Mutating a Nanobody Against the Ribonuclease P Protein

Target, the ribonuclease P protein component from Actinomycetota: MLARENRLRTAEDFRSTMKHGRKATNQHLVIYLNRVDSPHPPRFGFVVAKTVGSAVQRNLVKRRSRAAIRERLSSFQTGDSLVLRALPGLPGLSWNEFLEELDQSLAKLAVSEIR

Starting binder, a 122-residue nanobody (VHH): QVQLQESGGGLVQPGGSLRLSCAASGFTDKYAESYWVRQAPEKGLEWVSTIGGKRGSTYYKDSVKGRFTVSRDNAKNTLYLQMNSLKPEDAAQYYCARVQRSPDGTKRTIYRGQGTQVTVSS

Predicted complex (target, then binder):
Amino acid sequence: MLARENRLRTAEDFRSTMKHGRKATNQHLVIYLNRVDSPHPPRFGFVVAKTVGSAVQRNLVKRRSRAAIRERLSSFQTGDSLVLRALPGLPGLSWNEFLEELDQSLAKLAVSEIR
Amino acid sequence: QVQLQESGGGLVQPGGSLRLSCAASGFTDKYAESYWVRQAPEKGLEWVSTIGGKRGSTYYKDSVKGRFTVSRDNAKNTLYLQMNSLKPEDAAQYYCARVQRSPDGTKRTIYRGQGTQVTVSS
Repeated sequence: MLARENRLRTAEDFRSTMKHGRKATNQHLVIYLNRVDSPHPPRFGFVVAKTVGSAVQRNLVKRRSRAAIRERLSSFQTGDSLVLRALPGLPGLSWNEFLEELDQSLAKLAVSEIR
Repeated sequence: QVQLQESGGGLVQPGGSLRLSCAASGFTDKYAESYWVRQAPEKGLEWVSTIGGKRGSTYYKDSVKGRFTVSRDNAKNTLYLQMNSLKPEDAAQYYCARVQRSPDGTKRTIYRGQGTQVTVSS
């Protein structure tokens, strides 16, 4: 699914990404992206609180998020750290609705990189 | 060196249509993620649509969904935006943008062209 070197590991990594990263908010998810000059491969983390749904629903969101990010690795570079934070309602979206929110959020962040 | 050149802008009445083109050269990945963005006077760049990947998946800003269609012709290295049912709020300078990755794949840069003007007069 998503390779181990592409996973955020520590609570500090999550906190740093959400504190220092650029943020894009959608109706059912928030994306944080912190881009630094570092040799590490892009790393991804997923925050899915109990308020998002049952354990089954939260696992579905995590699986979908990992699969979607794996297909979009070319959108990221060395030194990137990304956190996807799920909001209530996200498990109820269709696969295509989920991808639309994710890709709209990623596009908003990409546009801020255009000079 | 990479280059992007937009064309096809102009003056149209509300409800009209325009087709924008974006010729690309010098990019290394023919499936690179590409965007249409726009800028109205005294506003920042606004994302309009994305096309990317080998499958050519497309995504749109909510306010243009159903009216605009992004497409590409990989043989001509050209990106298109078909704009139908144009509204005064769509008036802007339109730019295409495209990802270029460094040779070792570790860095990416997003380049844009000089843009083409779309004017919608009521």

The site on the target comprised two helical stretches, R72 to S75 and E100 to E113, the loop residues following each (F76 to T78, I114 and R115), and a strand and loop at R35 to D37. The nanobody met it with all three complementarity-determining regions (CDRs) and part of its framework. Residues are numbered sequentially along each chain, not by an antibody convention.

All structures and effects on binding described here came from computation, not from experiment. In each round, one mutation was made in the best design so far, called the current lead, and the two were compared.

Round 1. K107G removed a CDR3 side chain that formed a salt bridge with target D37. After this mutation, the binder was predicted to bind far more loosely, and the starting design remained the lead. The variant could not be placed reliably on the target. Losing the charge pair may have been responsible, although glycine could also have made the loop too flexible.

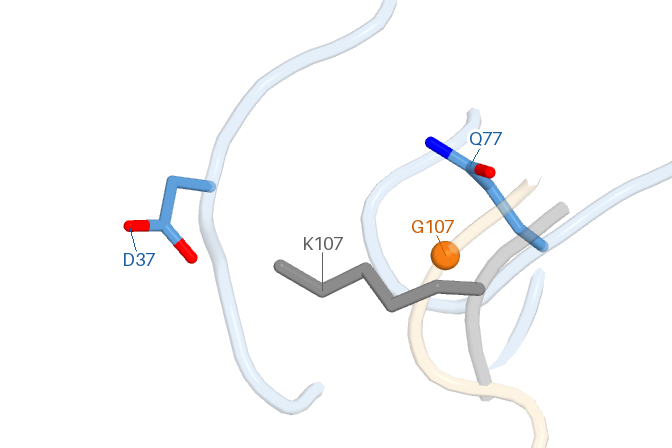
K107G beside target D37 and Q77, with the old side chain in gray, the new residue in orange and target residues in blue. Only one of the repeated predictions is pictured each time, with dashes for its possible hydrogen bonds; a bond that most other predictions lack is treated as absent in the text.

Round 2. T106L changed a CDR3 residue whose backbone was hydrogen-bonded to the backbone of target T78. Predicted affinity was roughly maintained, and the mutation was not kept. Leucine preserved the bond and rested against T78, while binder R112 lost its hydrogen bond to the backbone of target R115. The gain and loss may have offset each other.

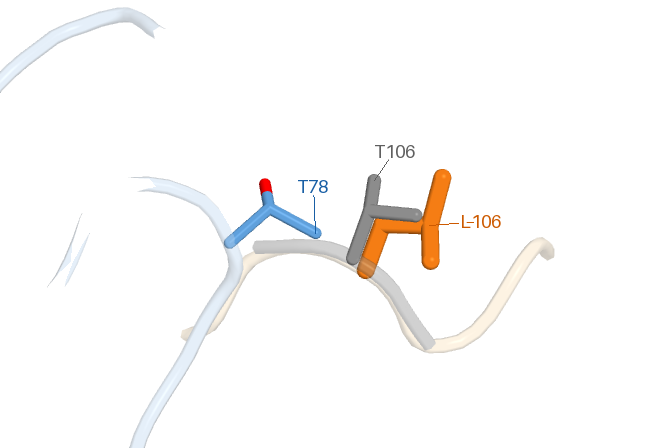
T106L beside target T78.

Round 3. A97V enlarged a residue at the base of CDR3 that lay against target I114. The variant was expected to bind far less avidly than the current lead and was discarded. No dependable model of its complex emerged. Binder V37, L45, I110 and R112 also surrounded I114, so there was probably little room for two more methyl groups.

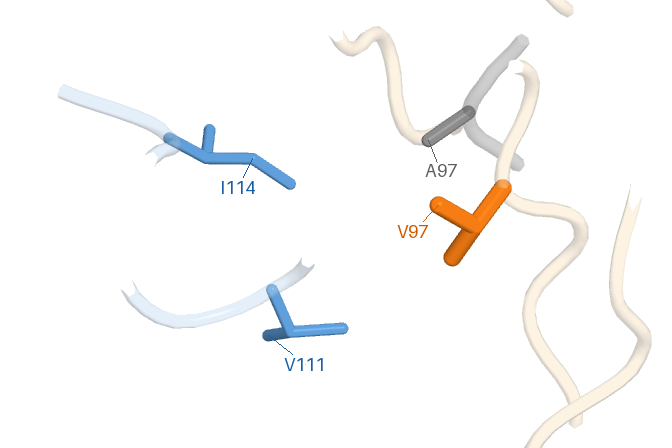
A97V with target V111 and I114.

Round 4. R55D reversed the charge of a CDR2 residue that had no consistent contact with the target. The current lead was predicted to be much the better binder and was retained. The variant had no well-defined binding position, and direct contacts did not explain the loss. Longer-range repulsion from acidic target residues such as E71 was one possibility.

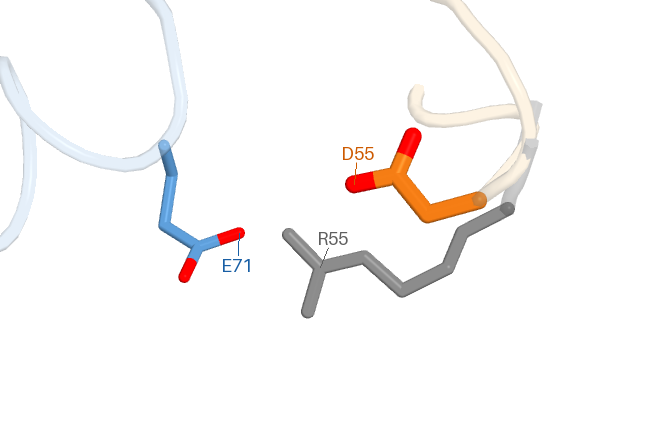
R55D, overlaid on the earlier design's pose, with target E71.

Round 5. R108N shortened a CDR3 residue that lay along target S75, F76 and Q77, hydrogen-bonded to the S75 backbone and, through its own backbone, to Q77. The arginine also formed a salt bridge with target E113, despite sitting near the positive target R35. After the mutation, modelled binding was far weaker, and the lead was unchanged. The variant's placement was uncertain, but a short, neutral asparagine probably could neither span that surface nor replace the charge pair.

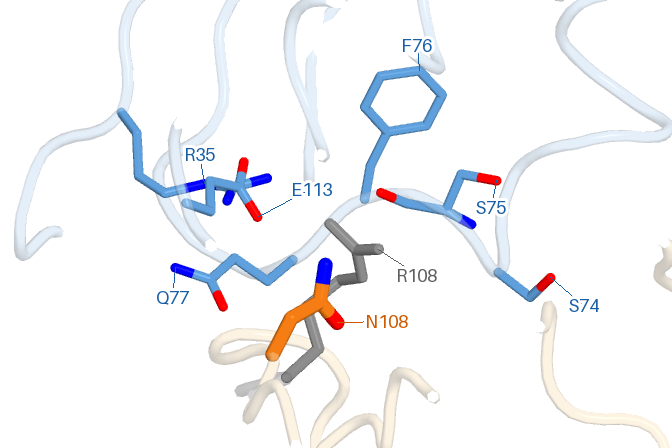
R108N, overlaid on the earlier design's pose, with target R35, S74 to Q77 and E113.

Round 6. Y59F removed the hydroxyl from a CDR2 tyrosine that hydrogen-bonded to target R72 and D103 and pressed against D103. Predicted affinity increased, and the variant became the current lead. Phenylalanine kept the packing against D103 but made neither hydrogen bond. A polar group must shed water to enter an interface, and these bonds may not have repaid that cost.

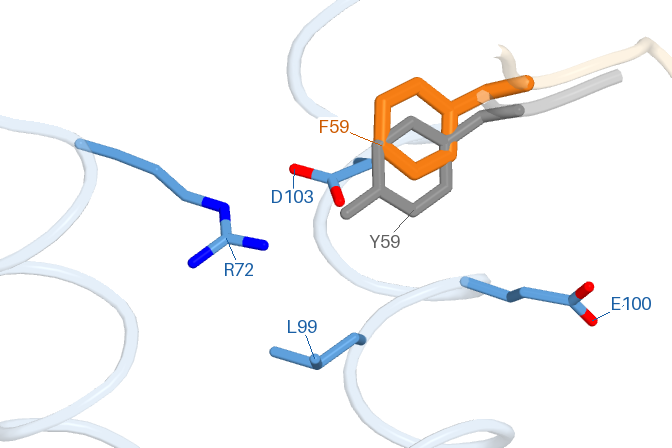
Y59F with target R72, L99, E100 and D103.

Round 7. R108N was tried again, now alongside Y59F, in a lead whose arginine still contacted target S75 to Q77 and paired with E113. The variant was expected to bind far less avidly than the current lead and was dropped. Once more, no reliable complex was obtained, suggesting that the gain in CDR2 had not reduced the dependence on this CDR3 arginine.

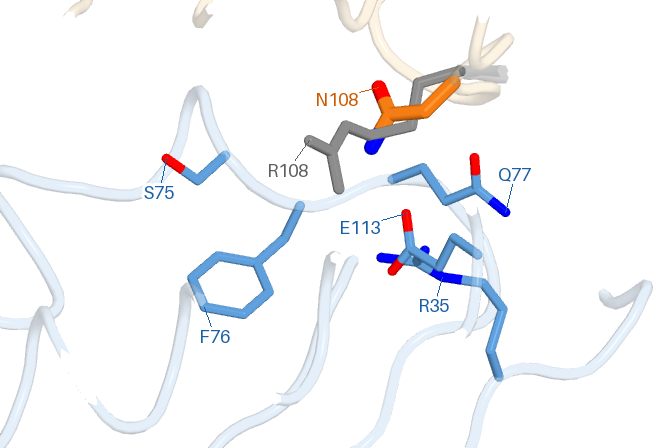
R108N, overlaid on the earlier design's pose, with target R35, S75 to Q77 and E113.

Round 8. R101K replaced a CDR3 arginine that hydrogen-bonded to the backbone at target S74 and F76. The current lead was predicted to remain by far the better binder. Lysine kept only the bond to S74, and binder I110 lost its contact with target E113. Since the charge was conserved, the likely missing feature was arginine's broad guanidinium group, which can donate hydrogen bonds to two separated carbonyls.

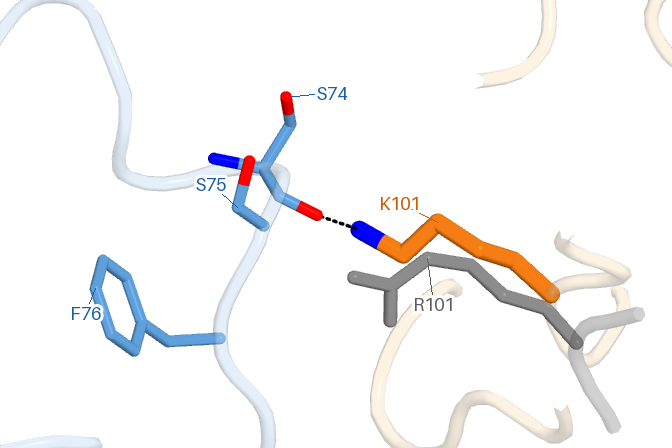
R101K with target S74, S75 and F76.

Round 9. T106S trimmed a methyl group from the CDR3 threonine that paired backbone to backbone with target T78. Afterward, the binder was predicted to bind about as before, so threonine stayed. Serine retained the pairing, and its backbone made a further hydrogen bond to T78. The similar results for threonine, leucine and serine suggested that this position worked mainly through its main chain.

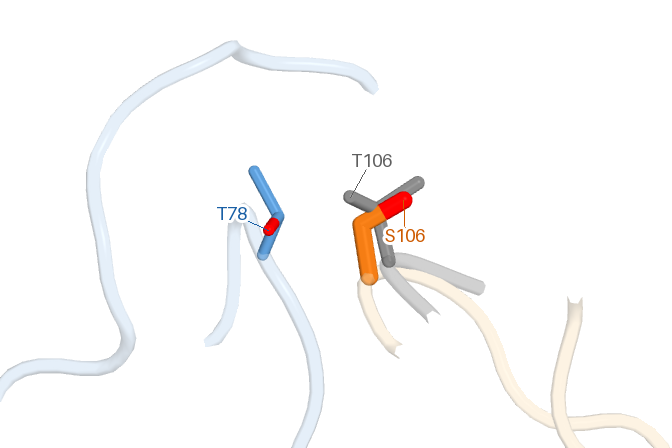
T106S beside target T78.

Round 10. F59W enlarged the CDR2 ring that rested on target D103. Relative to the current lead, predicted affinity fell sharply, and phenylalanine was retained. The variant had no trustworthy bound arrangement. A site that accepted tyrosine and favored phenylalanine may have been too tight for the fused rings of tryptophan.

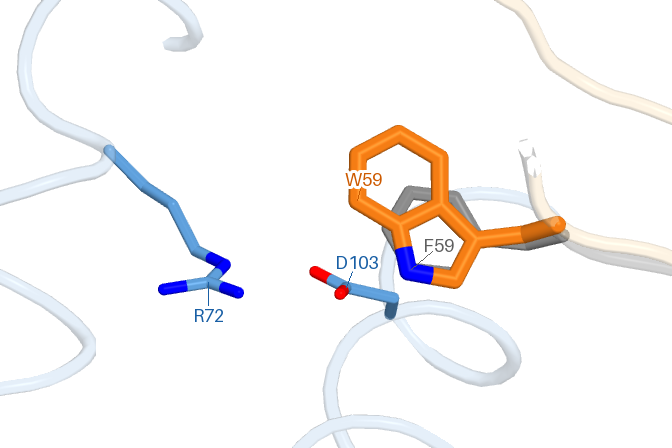
F59W with target R72 and D103.

Round 11. A97L placed a longer hydrophobic side chain where the binder's alanine touched target I114. This variant was expected to bind much less avidly than the current lead and was set aside. Its position on the target was unresolved. Valine and leucine branch differently yet fared alike, which pointed to excess volume as the likely cause.

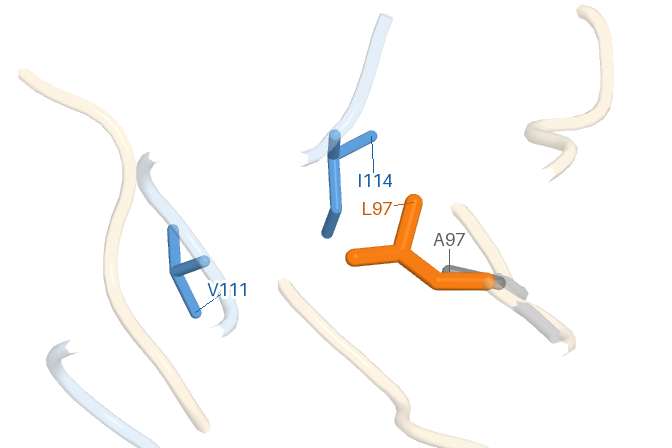
A97L, overlaid on the earlier design's pose, with target V111 and I114.

Round 12. G52R added a long, positive side chain at a CDR2 glycine that had no regular contact with the target. The variant was predicted to outperform the current lead and replaced it, giving G52R+Y59F. The arginine formed a salt bridge with target D103 and lay against target R72. The new charge pair and packing apparently outweighed any repulsion between the arginines, whose flat ends can often sit together when an acid is nearby.

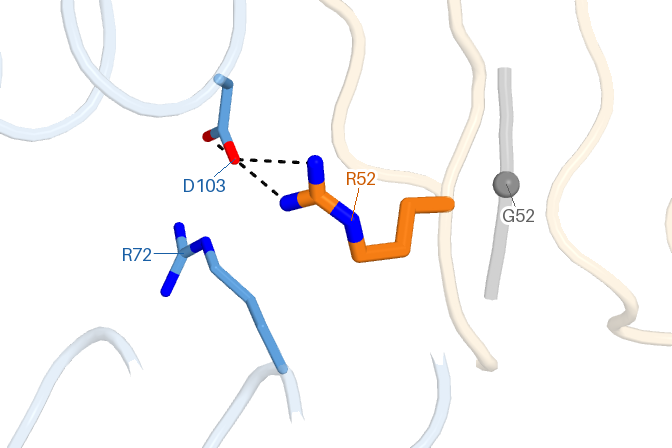
G52R with target R72 and D103.

Round 13. R101L put a nonpolar residue in place of the CDR3 arginine that bridged the backbone of target S74 and F76. After this mutation, the binder was predicted to bind more loosely, and arginine stayed. Leucine only grazed S74, and its side chain could make neither hydrogen bond. Together with R101K, this supported a need for both bonds, although the contacts did not explain why lysine, tested in an earlier lead, had cost more.

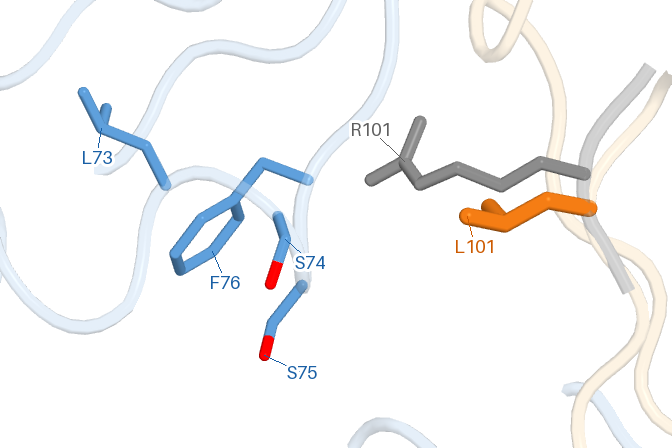
R101L with target L73, S74, S75 and F76.

Round 14. T109W introduced a large aromatic group at a CDR3 position that then lacked a persistent target contact. Computed affinity was about level with that of the current lead, which was kept. Tryptophan settled against target R115, but binder R112 lost its hydrogen bond to that residue's backbone. One interaction seemed to have been traded for another.

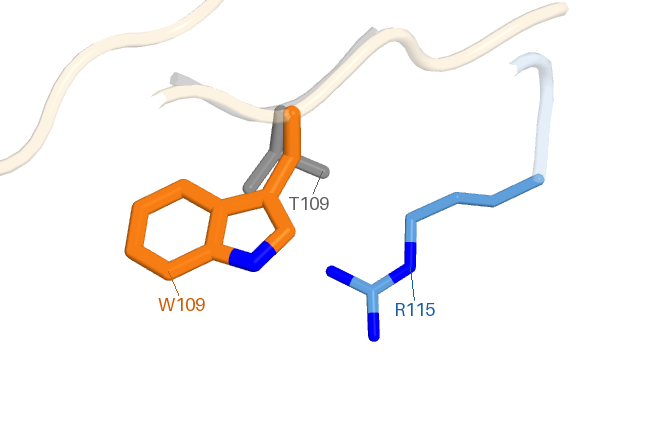
T109W beside target R115.

Round 15. Y35F removed the hydroxyl from a CDR1 tyrosine that sat against target A110. The variant was expected to bind more avidly and became the current lead, now Y35F+G52R+Y59F. Phenylalanine touched the same alanine, so no new contact at this position accounted for the gain. The hydroxyl had made no hydrogen bond to the target and may have been costly to bury beside a nonpolar surface.

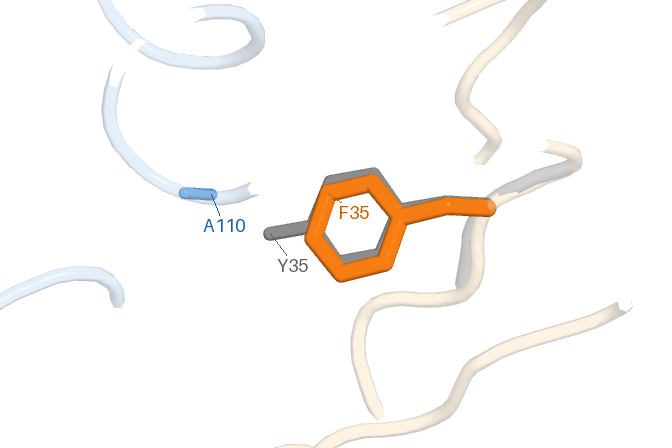
Y35F beside target A110.

Round 16. T109S shrank a CDR3 threonine that, in the current lead, had come to lie against target R115. Afterward, predicted binding was much as before, and the mutation was not adopted. Serine made no lasting contact with the target. As with T109W, packing against R115 from this position appeared to matter little.

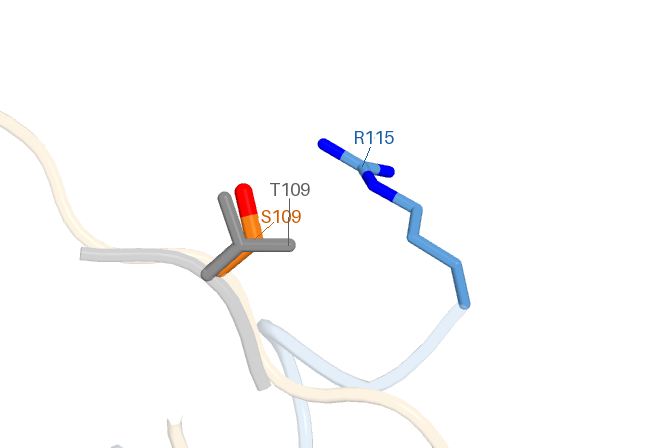
T109S beside target R115.

Round 17. F35V exchanged the CDR1 ring that touched target A110 for a smaller, branched side chain. The variant was predicted roughly to match the current lead, so phenylalanine stayed. Valine had no consistent target contact. Binder R52 also stopped packing against target R72, while binder D62 no longer sat close to the like-charged target E100, changes that may have balanced. The tolerance of valine suggested that Y35F had helped by removing the hydroxyl and that the ring itself was dispensable.

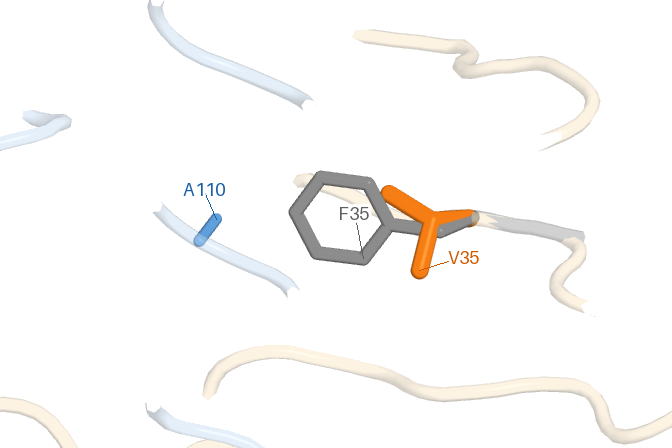
F35V beside target A110.

The best design overall was Y35F+G52R+Y59F. It was predicted to bind far better than the starting nanobody, and its interface was modelled with confidence.

Final sequence: QVQLQESGGGLVQPGGSLRLSCAASGFTDKYAESFWVRQAPEKGLEWVSTIRGKRGSTFYKDSVKGRFTVSRDNAKNTLYLQMNSLKPEDAAQYYCARVQRSPDGTKRTIYRGQGTQVTVSS

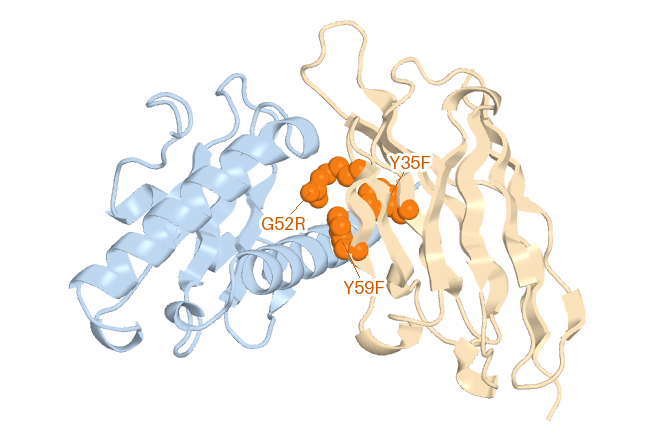
The whole final complex, with the target in pale blue, the binder in pale orange and the side chains of Y35F+G52R+Y59F as orange spheres.

Against this target, the predictions favored a CDR3 with long, basic side chains at three positions. Binder R101 bridged the backbone of target S74 and F76, K107 paired with target D37, and R108 lay against target S75 while pairing with E113. Every replacement tried at these positions lowered predicted affinity, even lysine for R101. Binder positions 106 and 109 accepted both smaller and larger residues without clear benefit.

The modelled interface also had a hydrophobic part, in which binder V37, L45, W47, A97 and I110 covered target A107, A110, V111 and I114. Of these binder residues only A97 was varied, and the predictions favored keeping it small. They also preferred a nonpolar residue at binder position 35, phenylalanine at 59, and an arginine at 52 to pair with target D103. The features to avoid were added bulk at 97, tryptophan at 59, tyrosine hydroxyls at 35 and 59, and aspartate in place of R55, even though that arginine made no consistent contact with the target.